Side-chain replacements in a minibinder against a LytTR family transcriptional regulator

The starting design is a 73-residue minibinder that lays two helices against a LytTR family transcriptional regulator from Oscillospiraceae. All structures and binding effects described here are computed, and none has been measured.

Target sequence: MDQLRIGFCSGECLTASAVADALDRVLEKHSYSSARGDGLVEALRAAIETYLRPFHHQRAVKRVVVSTQKELISVPVITIRYFESSGHQQLMYLEDRQEPVPISSKMQKLETELASEGFLRIHQGYLVNGFFVDRIGSGAVLMTGGERLPVSRSKRPALKSRCLALRREYGDILL

Starting design: EVEEYIEYARLLIRYLERHRRVLEERLEEYRRTGEAYESEEEAERDRRKLRQVRANLRITRLILEALEEIAAQ

Structure prediction before any mutation:
Amino acid sequence: MDQLRIGFCSGECLTASAVADALDRVLEKHSYSSARGDGLVEALRAAIETYLRPFHHQRAVKRVVVSTQKELISVPVITIRYFESSGHQQLMYLEDRQEPVPISSKMQKLETELASEGFLRIHQGYLVNGFFVDRIGSGAVLMTGGERLPVSRSKRPALKSRCLALRREYGDILL
Amino acid sequence: EVEEYIEYARLLIRYLERHRRVLEERLEEYRRTGEAYESEEEAERDRRKLRQVRANLRITRLILEALEEIAAQ
Repeated sequence: MDQLRIGFCSGECLTASAVADALDRVLEKHSYSSARGDGLVEALRAAIETYLRPFHHQRAVKRVVVSTQKELISVPVITIRYFESSGHQQLMYLEDRQEPVPISSKMQKLETELASEGFLRIHQGYLVNGFFVDRIGSGAVLMTGGERLPVSRSKRPALKSRCLALRREYGDILL
Repeated sequence: EVEEYIEYARLLIRYLERHRRVLEERLEEYRRTGEAYESEEEAERDRRKLRQVRANLRITRLILEALEEIAAQ
């Protein structure tokens, strides 16, 4: 009875024998043998537990509500790359859109609400999702999408240690 | 539900594909022009990262296929 918590229960649905059976079928479809695939299957199971842990616990299911000029919209946190100040409004850059979304939510409020989600205020004009940070330089961060964003001098001292802490939570497989 | 995990796996694939393309373009620019990196050490760091991103794409695509099979049940 407790073994039937598939799909919604955090952690348990992706470690169940149903996931293992589906992976075996997929591996067979791609011509991996089970004699050779025993190590691969175990590596894939471990990768699933590590890979999808953020989806289960903090990032995969978490949404934030932001205000636009016209409406409130609910956005999956994992899709938000960064926020940029633009005049009297903020621009929200999403992974699944080419154009940023103008929002009326204030930068300091976004910073406070998203601090526990691994967002980093690198500059008075930029709040970035640490998941999307590729490299940290002395005066800029390089984002995984290729953007190079400035880091203010006052923000530099803590930035590297905070990004390291985030990477430990996600594991090296994801980043 | 399973569909939510499918959605997030697809989003992760898009993230990894974008990062892979950025790394591939930067490394190709370096090979052709010698620009994009200040040192061979920086280029080699990105080559290692590109191998990891490619492996993660392969793994994530297999996971997505498995999730889709579960959803089809």

The first helix runs from the target's Phe55 and Ile78 past Phe131 and Phe132 to Gly145. The second passes the target's Asp134 and Arg135, crosses Tyr51 and ends beside Ala22 and Val26. Each design is made from the incumbent, the best so far, and compared with it. Replaced residues always belong to the binder.

L62S replaces a second-helix leucine that only grazes the target's Val26, His30 and Leu44. Predicted binding is weaker. Serine makes no lasting contact, which suggests that even loosely fitting nonpolar bulk is useful here.

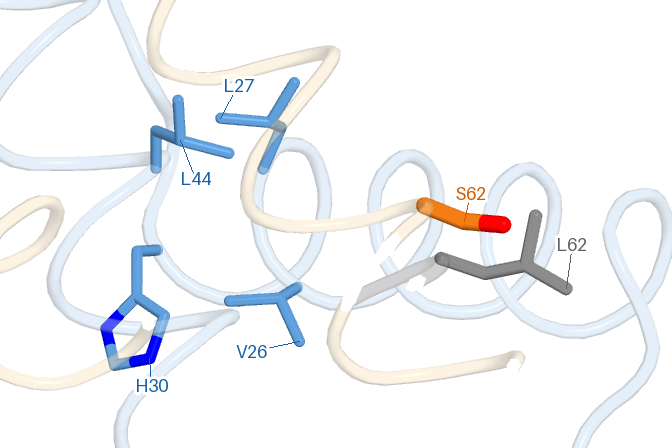
L62S, with the old side chain in gray, the new one in orange and target Val26, Leu27, His30 and Leu44 in blue. Only one of the repeated predictions is pictured each time, with dashes for its possible hydrogen bonds; the text goes by what most predictions agree on, which may be fewer bonds.

Y8E changes a first-helix tyrosine that rests against target Phe55, Ala60, Val61 and Ile78 and hydrogen-bonds to the Ala60 backbone. The design ranks worse and cannot be placed reliably on the target. A carboxylate is probably a poor substitute for a ring in such nonpolar surroundings.

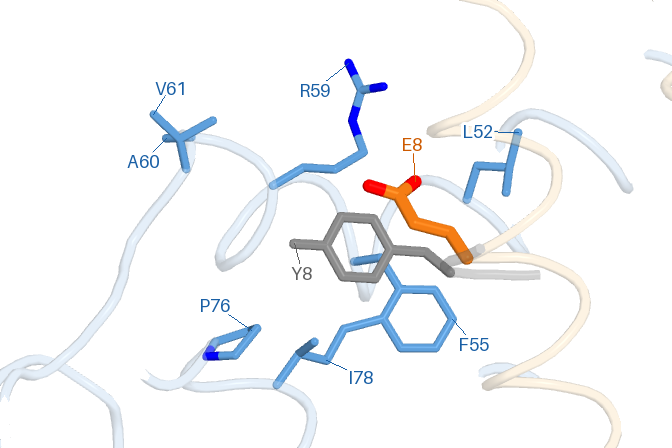
Y8E beside target Phe55, Ala60, Val61 and Ile78.

K49F removes a second-helix lysine that forms a salt bridge and a backbone hydrogen bond with target Asp134. Predicted affinity is lower, and the binding mode is uncertain. Phenylalanine can make neither interaction and may be ill suited to this charged patch.

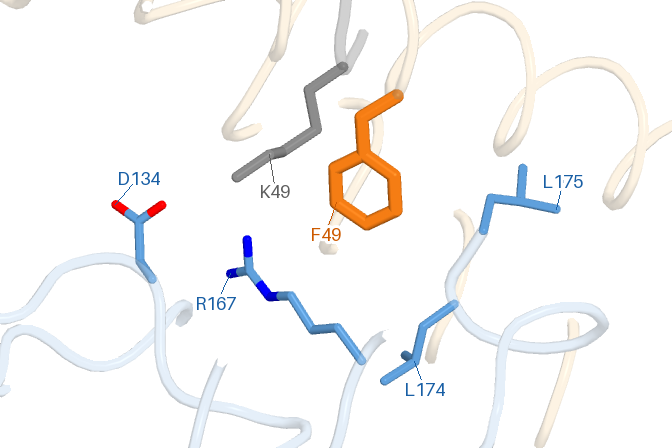
K49F near target Asp134, Arg167, Leu174 and Leu175.

In R26I, the outgoing residue is a first-helix arginine close to the like-charged target Arg135. The replacement is predicted to be severely damaging, and no dependable pose emerges. The contacts do not explain this, since removing a repulsion would ordinarily help.

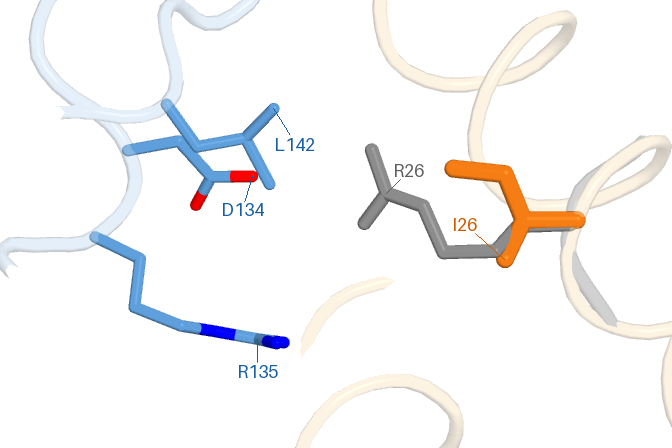
R26I laid onto the earlier design's pose, with target Asp134, Arg135 and Leu142.

Y8F/R45Y removes the hydroxyl by which Tyr8 bonds to the target's Ala60 backbone and replaces a second-helix arginine lying against target Arg135. Predicted binding is stronger, and this design becomes the incumbent. The new phenylalanine meets target Tyr51, Ala60 and Ile78, while the new tyrosine keeps the Arg135 contact without a positive charge. The binder's Tyr5 gains target His57, and its Lys49 loses the salt bridge, so that bridge appears dispensable. Better ring packing or reduced repulsion could account for the gain, but the two replacements are not separated.

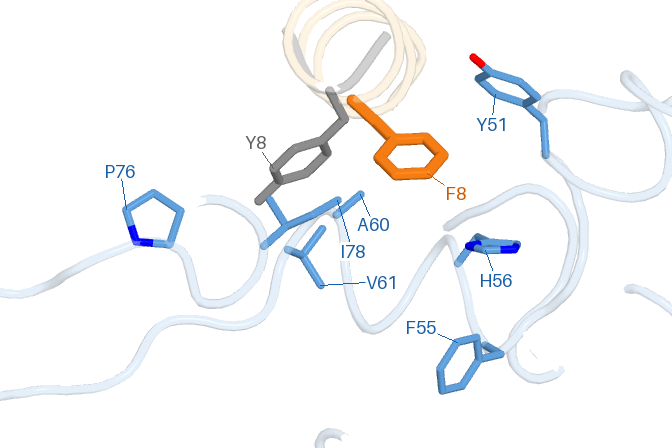
Y8F among target Tyr51, Phe55, Ala60 and Ile78.

Y5L alters a first-helix tyrosine in contact with target Leu14, Leu52 and His57. This design ranks worse. Leucine reaches target Phe8, Leu14 and Tyr51, with a backbone hydrogen bond to the last, but no longer meets Leu52 or His57. The broader aromatic ring may span this surface better.

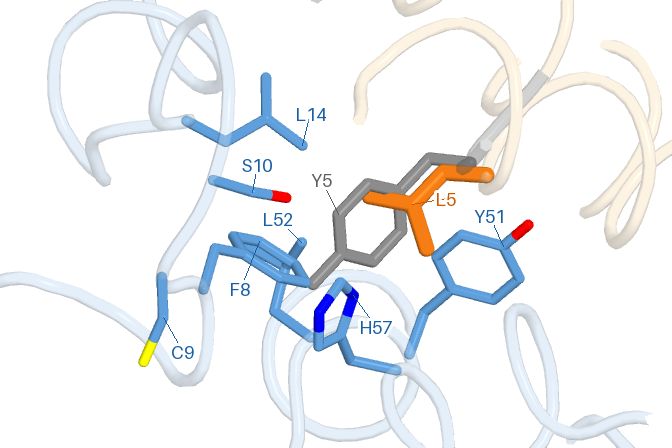
Y5L with target Phe8, Leu14, Tyr51, Leu52 and His57.

Q52T shortens a second-helix glutamine that touches target Leu175 and hydrogen-bonds to the backbone of Asp172 and Leu175. The replacement is predicted to be tolerated, with no real change in rank, and the incumbent stays. Threonine has no persistent partner, while the binder's Lys49 regains its salt bridge. Either the glutamine bonds contribute little or their loss is offset.

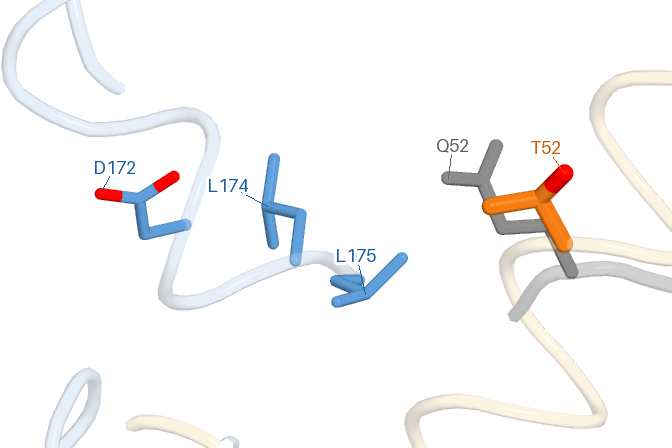
Q52T near target Asp172, Leu174 and Leu175.

E4D trims one methylene from a first-helix glutamate that touches target Val61. Predicted affinity is higher, and Asp4 is carried forward. Aspartate retains that contact. Elsewhere, binder Phe8, Leu12 and Arg14 gain target Tyr170, Leu174 and Glu95, respectively, while binder Tyr45 and Gln52 lose contacts. The benefit may come from a small resettling of the helix, as nothing at position 4 explains it.

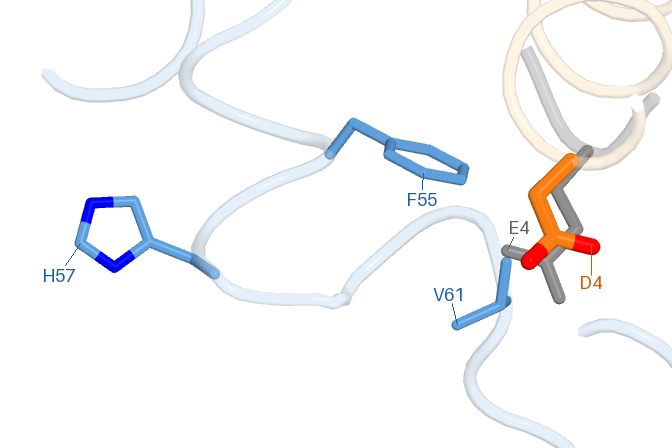
E4D beside target Phe55, His57 and Val61.

L62V returns to Leu62, which in the incumbent lies against target Tyr32. Predicted binding is weaker. Valine touches target Leu44 instead, and the binder's Arg18 loses its hold on target Glu95. Together with the serine result, this suggests that the site prefers the reach of leucine.

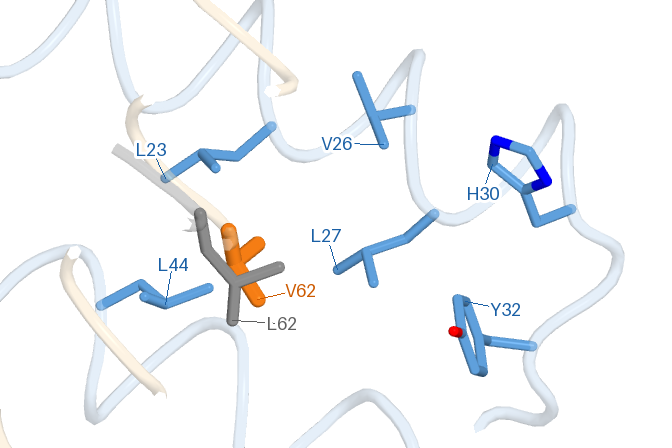
L62V with target Val26, His30, Tyr32 and Leu44.

Y5V/R14K changes two first-helix residues: Tyr5, now against target Leu14, Leu52 and Phe55, and Arg14, against target Glu95 and Asp96. The pair ranks worse. Valine keeps the same partners, lysine only brushes the acidic residues, and the binder's Ala9 loses a backbone hydrogen bond to target Tyr51. Either smaller side chain could be responsible.

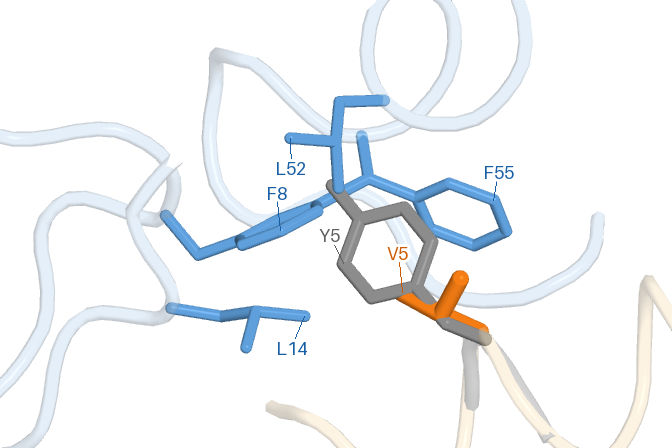
Y5V with target Phe8, Leu14, Leu52 and Phe55.

E65Y replaces a second-helix glutamate that touches target Val26, forms a salt bridge with Lys29 and hydrogen-bonds to His30. Predicted affinity is much lower. Tyrosine finds no stable partner, the binder shifts, and several first-helix contacts disappear. The carboxylate probably helps fix this end of the binder in place.

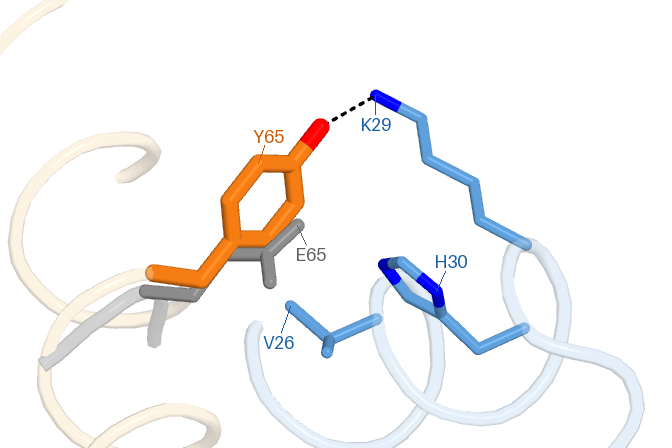
E65Y facing target Val26, Lys29 and His30.

Y5L/F8E removes two neighboring rings: Tyr5, against target Leu14, Leu52 and Phe55, and Phe8, against target Tyr51, Phe55, Ala60 and Tyr170. The combination is predicted to be highly damaging. Leucine makes only glancing contacts, and glutamate touches just target His57 and Ala60. Both incoming residues also ranked worse singly in earlier designs, consistent with a preference for aromatic groups here.

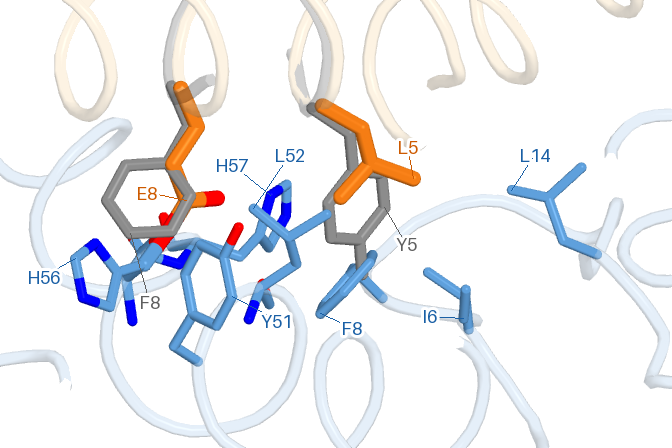
Y5L/F8E with target Phe8, Leu14, Tyr51, Leu52 and His57.

D46Q/E65K replaces two second-helix acids. Asp46 lies near target Asp134 and pairs with Arg135, and Glu65 pairs with target Lys29 and bonds to His30. The design ranks far worse, and its placement is unreliable. Both salt bridges are forfeited and the new lysine would face a like charge, although the share due to each replacement is unknown.

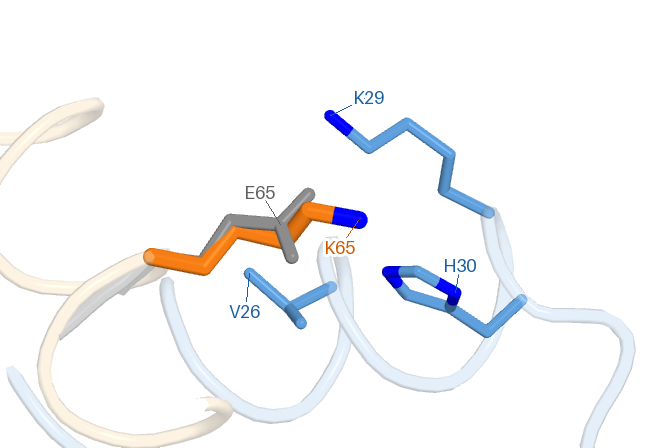
E65K laid onto the earlier design's pose, with target Val26, Lys29 and His30.

R26W puts a large ring in place of Arg26, which sits near target Arg135 and now touches Leu142. Predicted binding is much weaker. Tryptophan keeps the Leu142 contact, and the distant binder Phe8 loses target Tyr170, which hardly explains so large a drop. Since isoleucine also fared badly, arginine may serve the binder's own fold or solvent-facing surface.

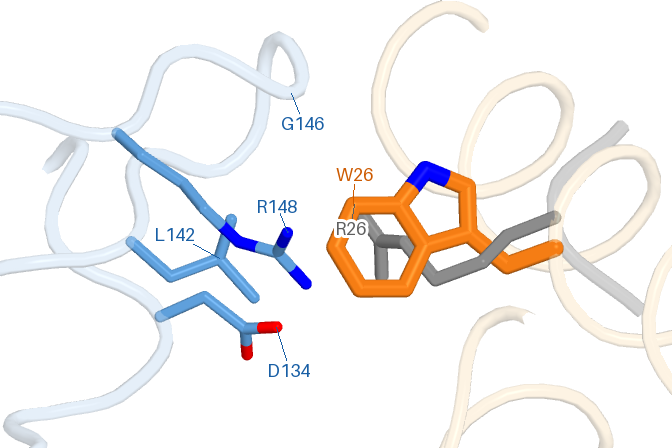
R26W beside target Asp134, Leu142, Gly146 and Arg148.

L11F enlarges a first-helix leucine that touches target Thr79. The replacement is predicted to be advantageous and joins the incumbent. Phenylalanine reaches target Ile78, Glu95, Phe131 and Phe132, and the binder's Arg14 forms a salt bridge with Glu95. The ring probably fills a partly aromatic hollow that leucine leaves open.

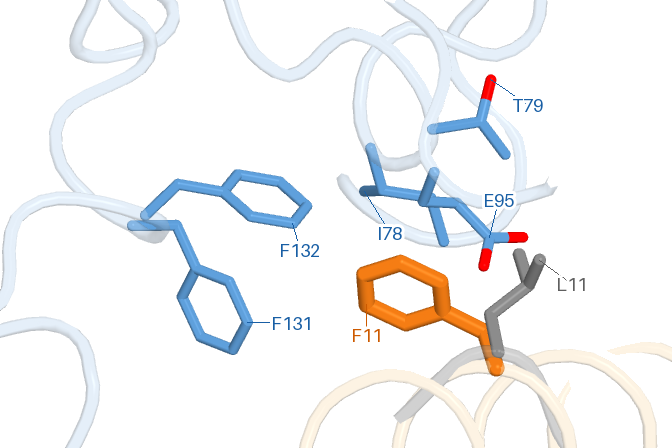
L11F among target Ile78, Thr79, Glu95, Phe131 and Phe132.

F11N exchanges that ring, seated among target Ile78, Glu95, Phe131 and Phe132, for a small amide. Predicted affinity is lower. Asparagine retains only Ile78, and the salt bridge to Glu95 passes from binder Arg14 to Arg18. Lost aromatic packing is the likely cause.

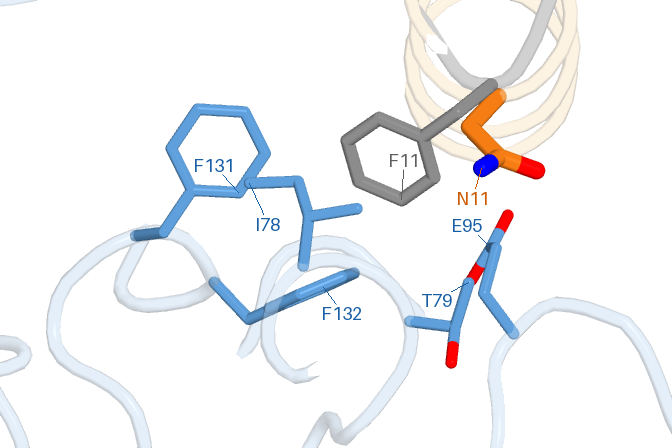
F11N with target Ile78, Glu95, Phe131 and Phe132.

N56L/A66I alters two second-helix residues: Asn56, which hydrogen-bonds to the target's Ile173 backbone, and Ala66, which touches target Ala22 and Leu23. The design ranks worse. Leucine meets target Tyr51 and Leu175, and isoleucine meets Ala22, Val26 and Leu44. The lost hydrogen bond or crowding at position 66 may outweigh the added nonpolar contact.

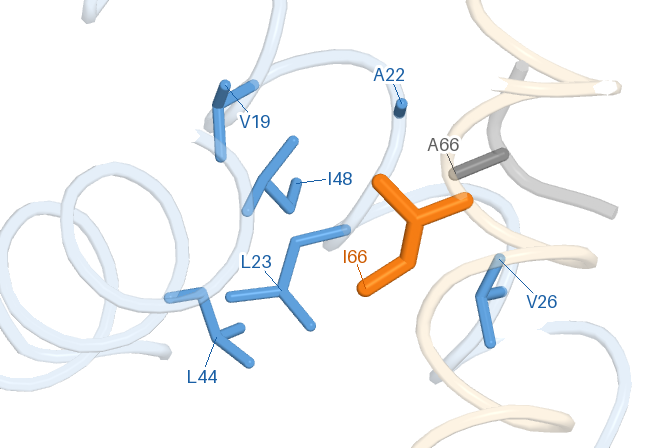
A66I with target Ala22, Leu23, Val26 and Leu44.

F11L/A66F restores leucine in place of the ring against target Phe131 and Phe132, and enlarges the alanine against target Ala22 and Leu23. Predicted binding is far weaker. Leucine falls back to target Thr79. The new phenylalanine touches target Ile6, Val19, Ala22, Leu23 and Ile48, while first-helix contacts rearrange. The reversion probably explains part of the loss, and the bulk at position 66 may add to it.

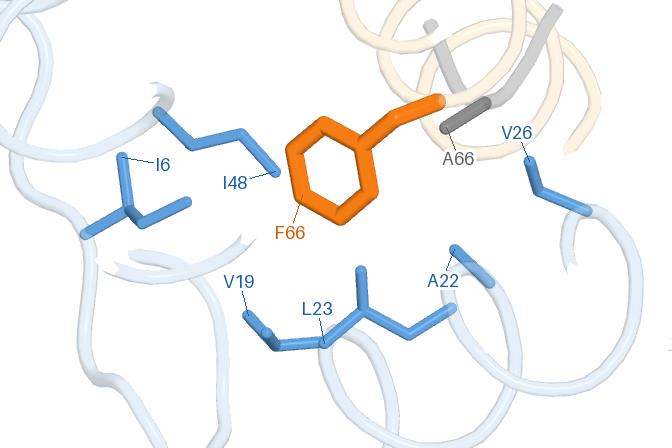
A66F among target Ile6, Val19, Ala22, Leu23 and Ile48.

The best design overall carries E4D/Y8F/L11F/R45Y. It ranks far better than the starting design, and its interface is predicted with confidence.

Final design: EVEDYIEFARFLIRYLERHRRVLEERLEEYRRTGEAYESEEEAEYDRRKLRQVRANLRITRLILEALEEIAAQ

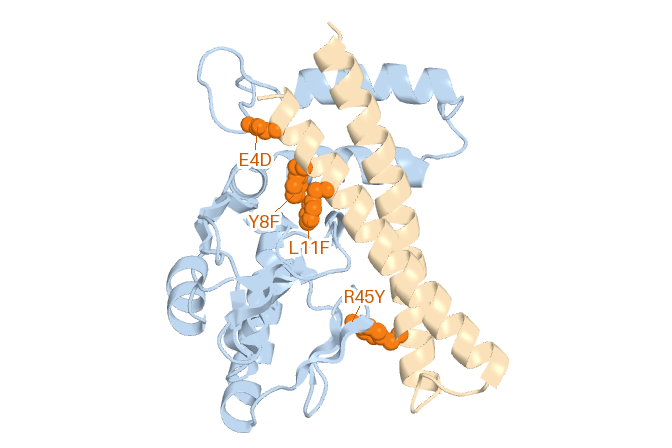
The final complex, with the target in pale blue, the binder in pale orange and side chains that differ from the start as orange spheres.

The predictions favor a binder whose first helix presents aromatic side chains: Tyr5 toward target Leu14 and Leu52, Phe8 toward target Tyr51, Ala60 and Ile78, and Phe11 toward target Phe131 and Phe132. On the second helix they favor leucine at position 62, near target Leu44, and glutamate at position 65, facing target Lys29 and His30. Aspartate is preferred to glutamate at position 4, and Arg26 is best kept, both for unclear reasons, while position 52 accepts threonine.

Support for binder Tyr45 and Asp46 beside target Arg135, for Arg14 and Asn56, and for a small residue at position 66 comes only from paired replacements. The predictions disfavor an acid at position 8, smaller side chains at 5, 11 and 62, loss of the acid at 65, and the bulky nonpolar residues tried at 26 and 49.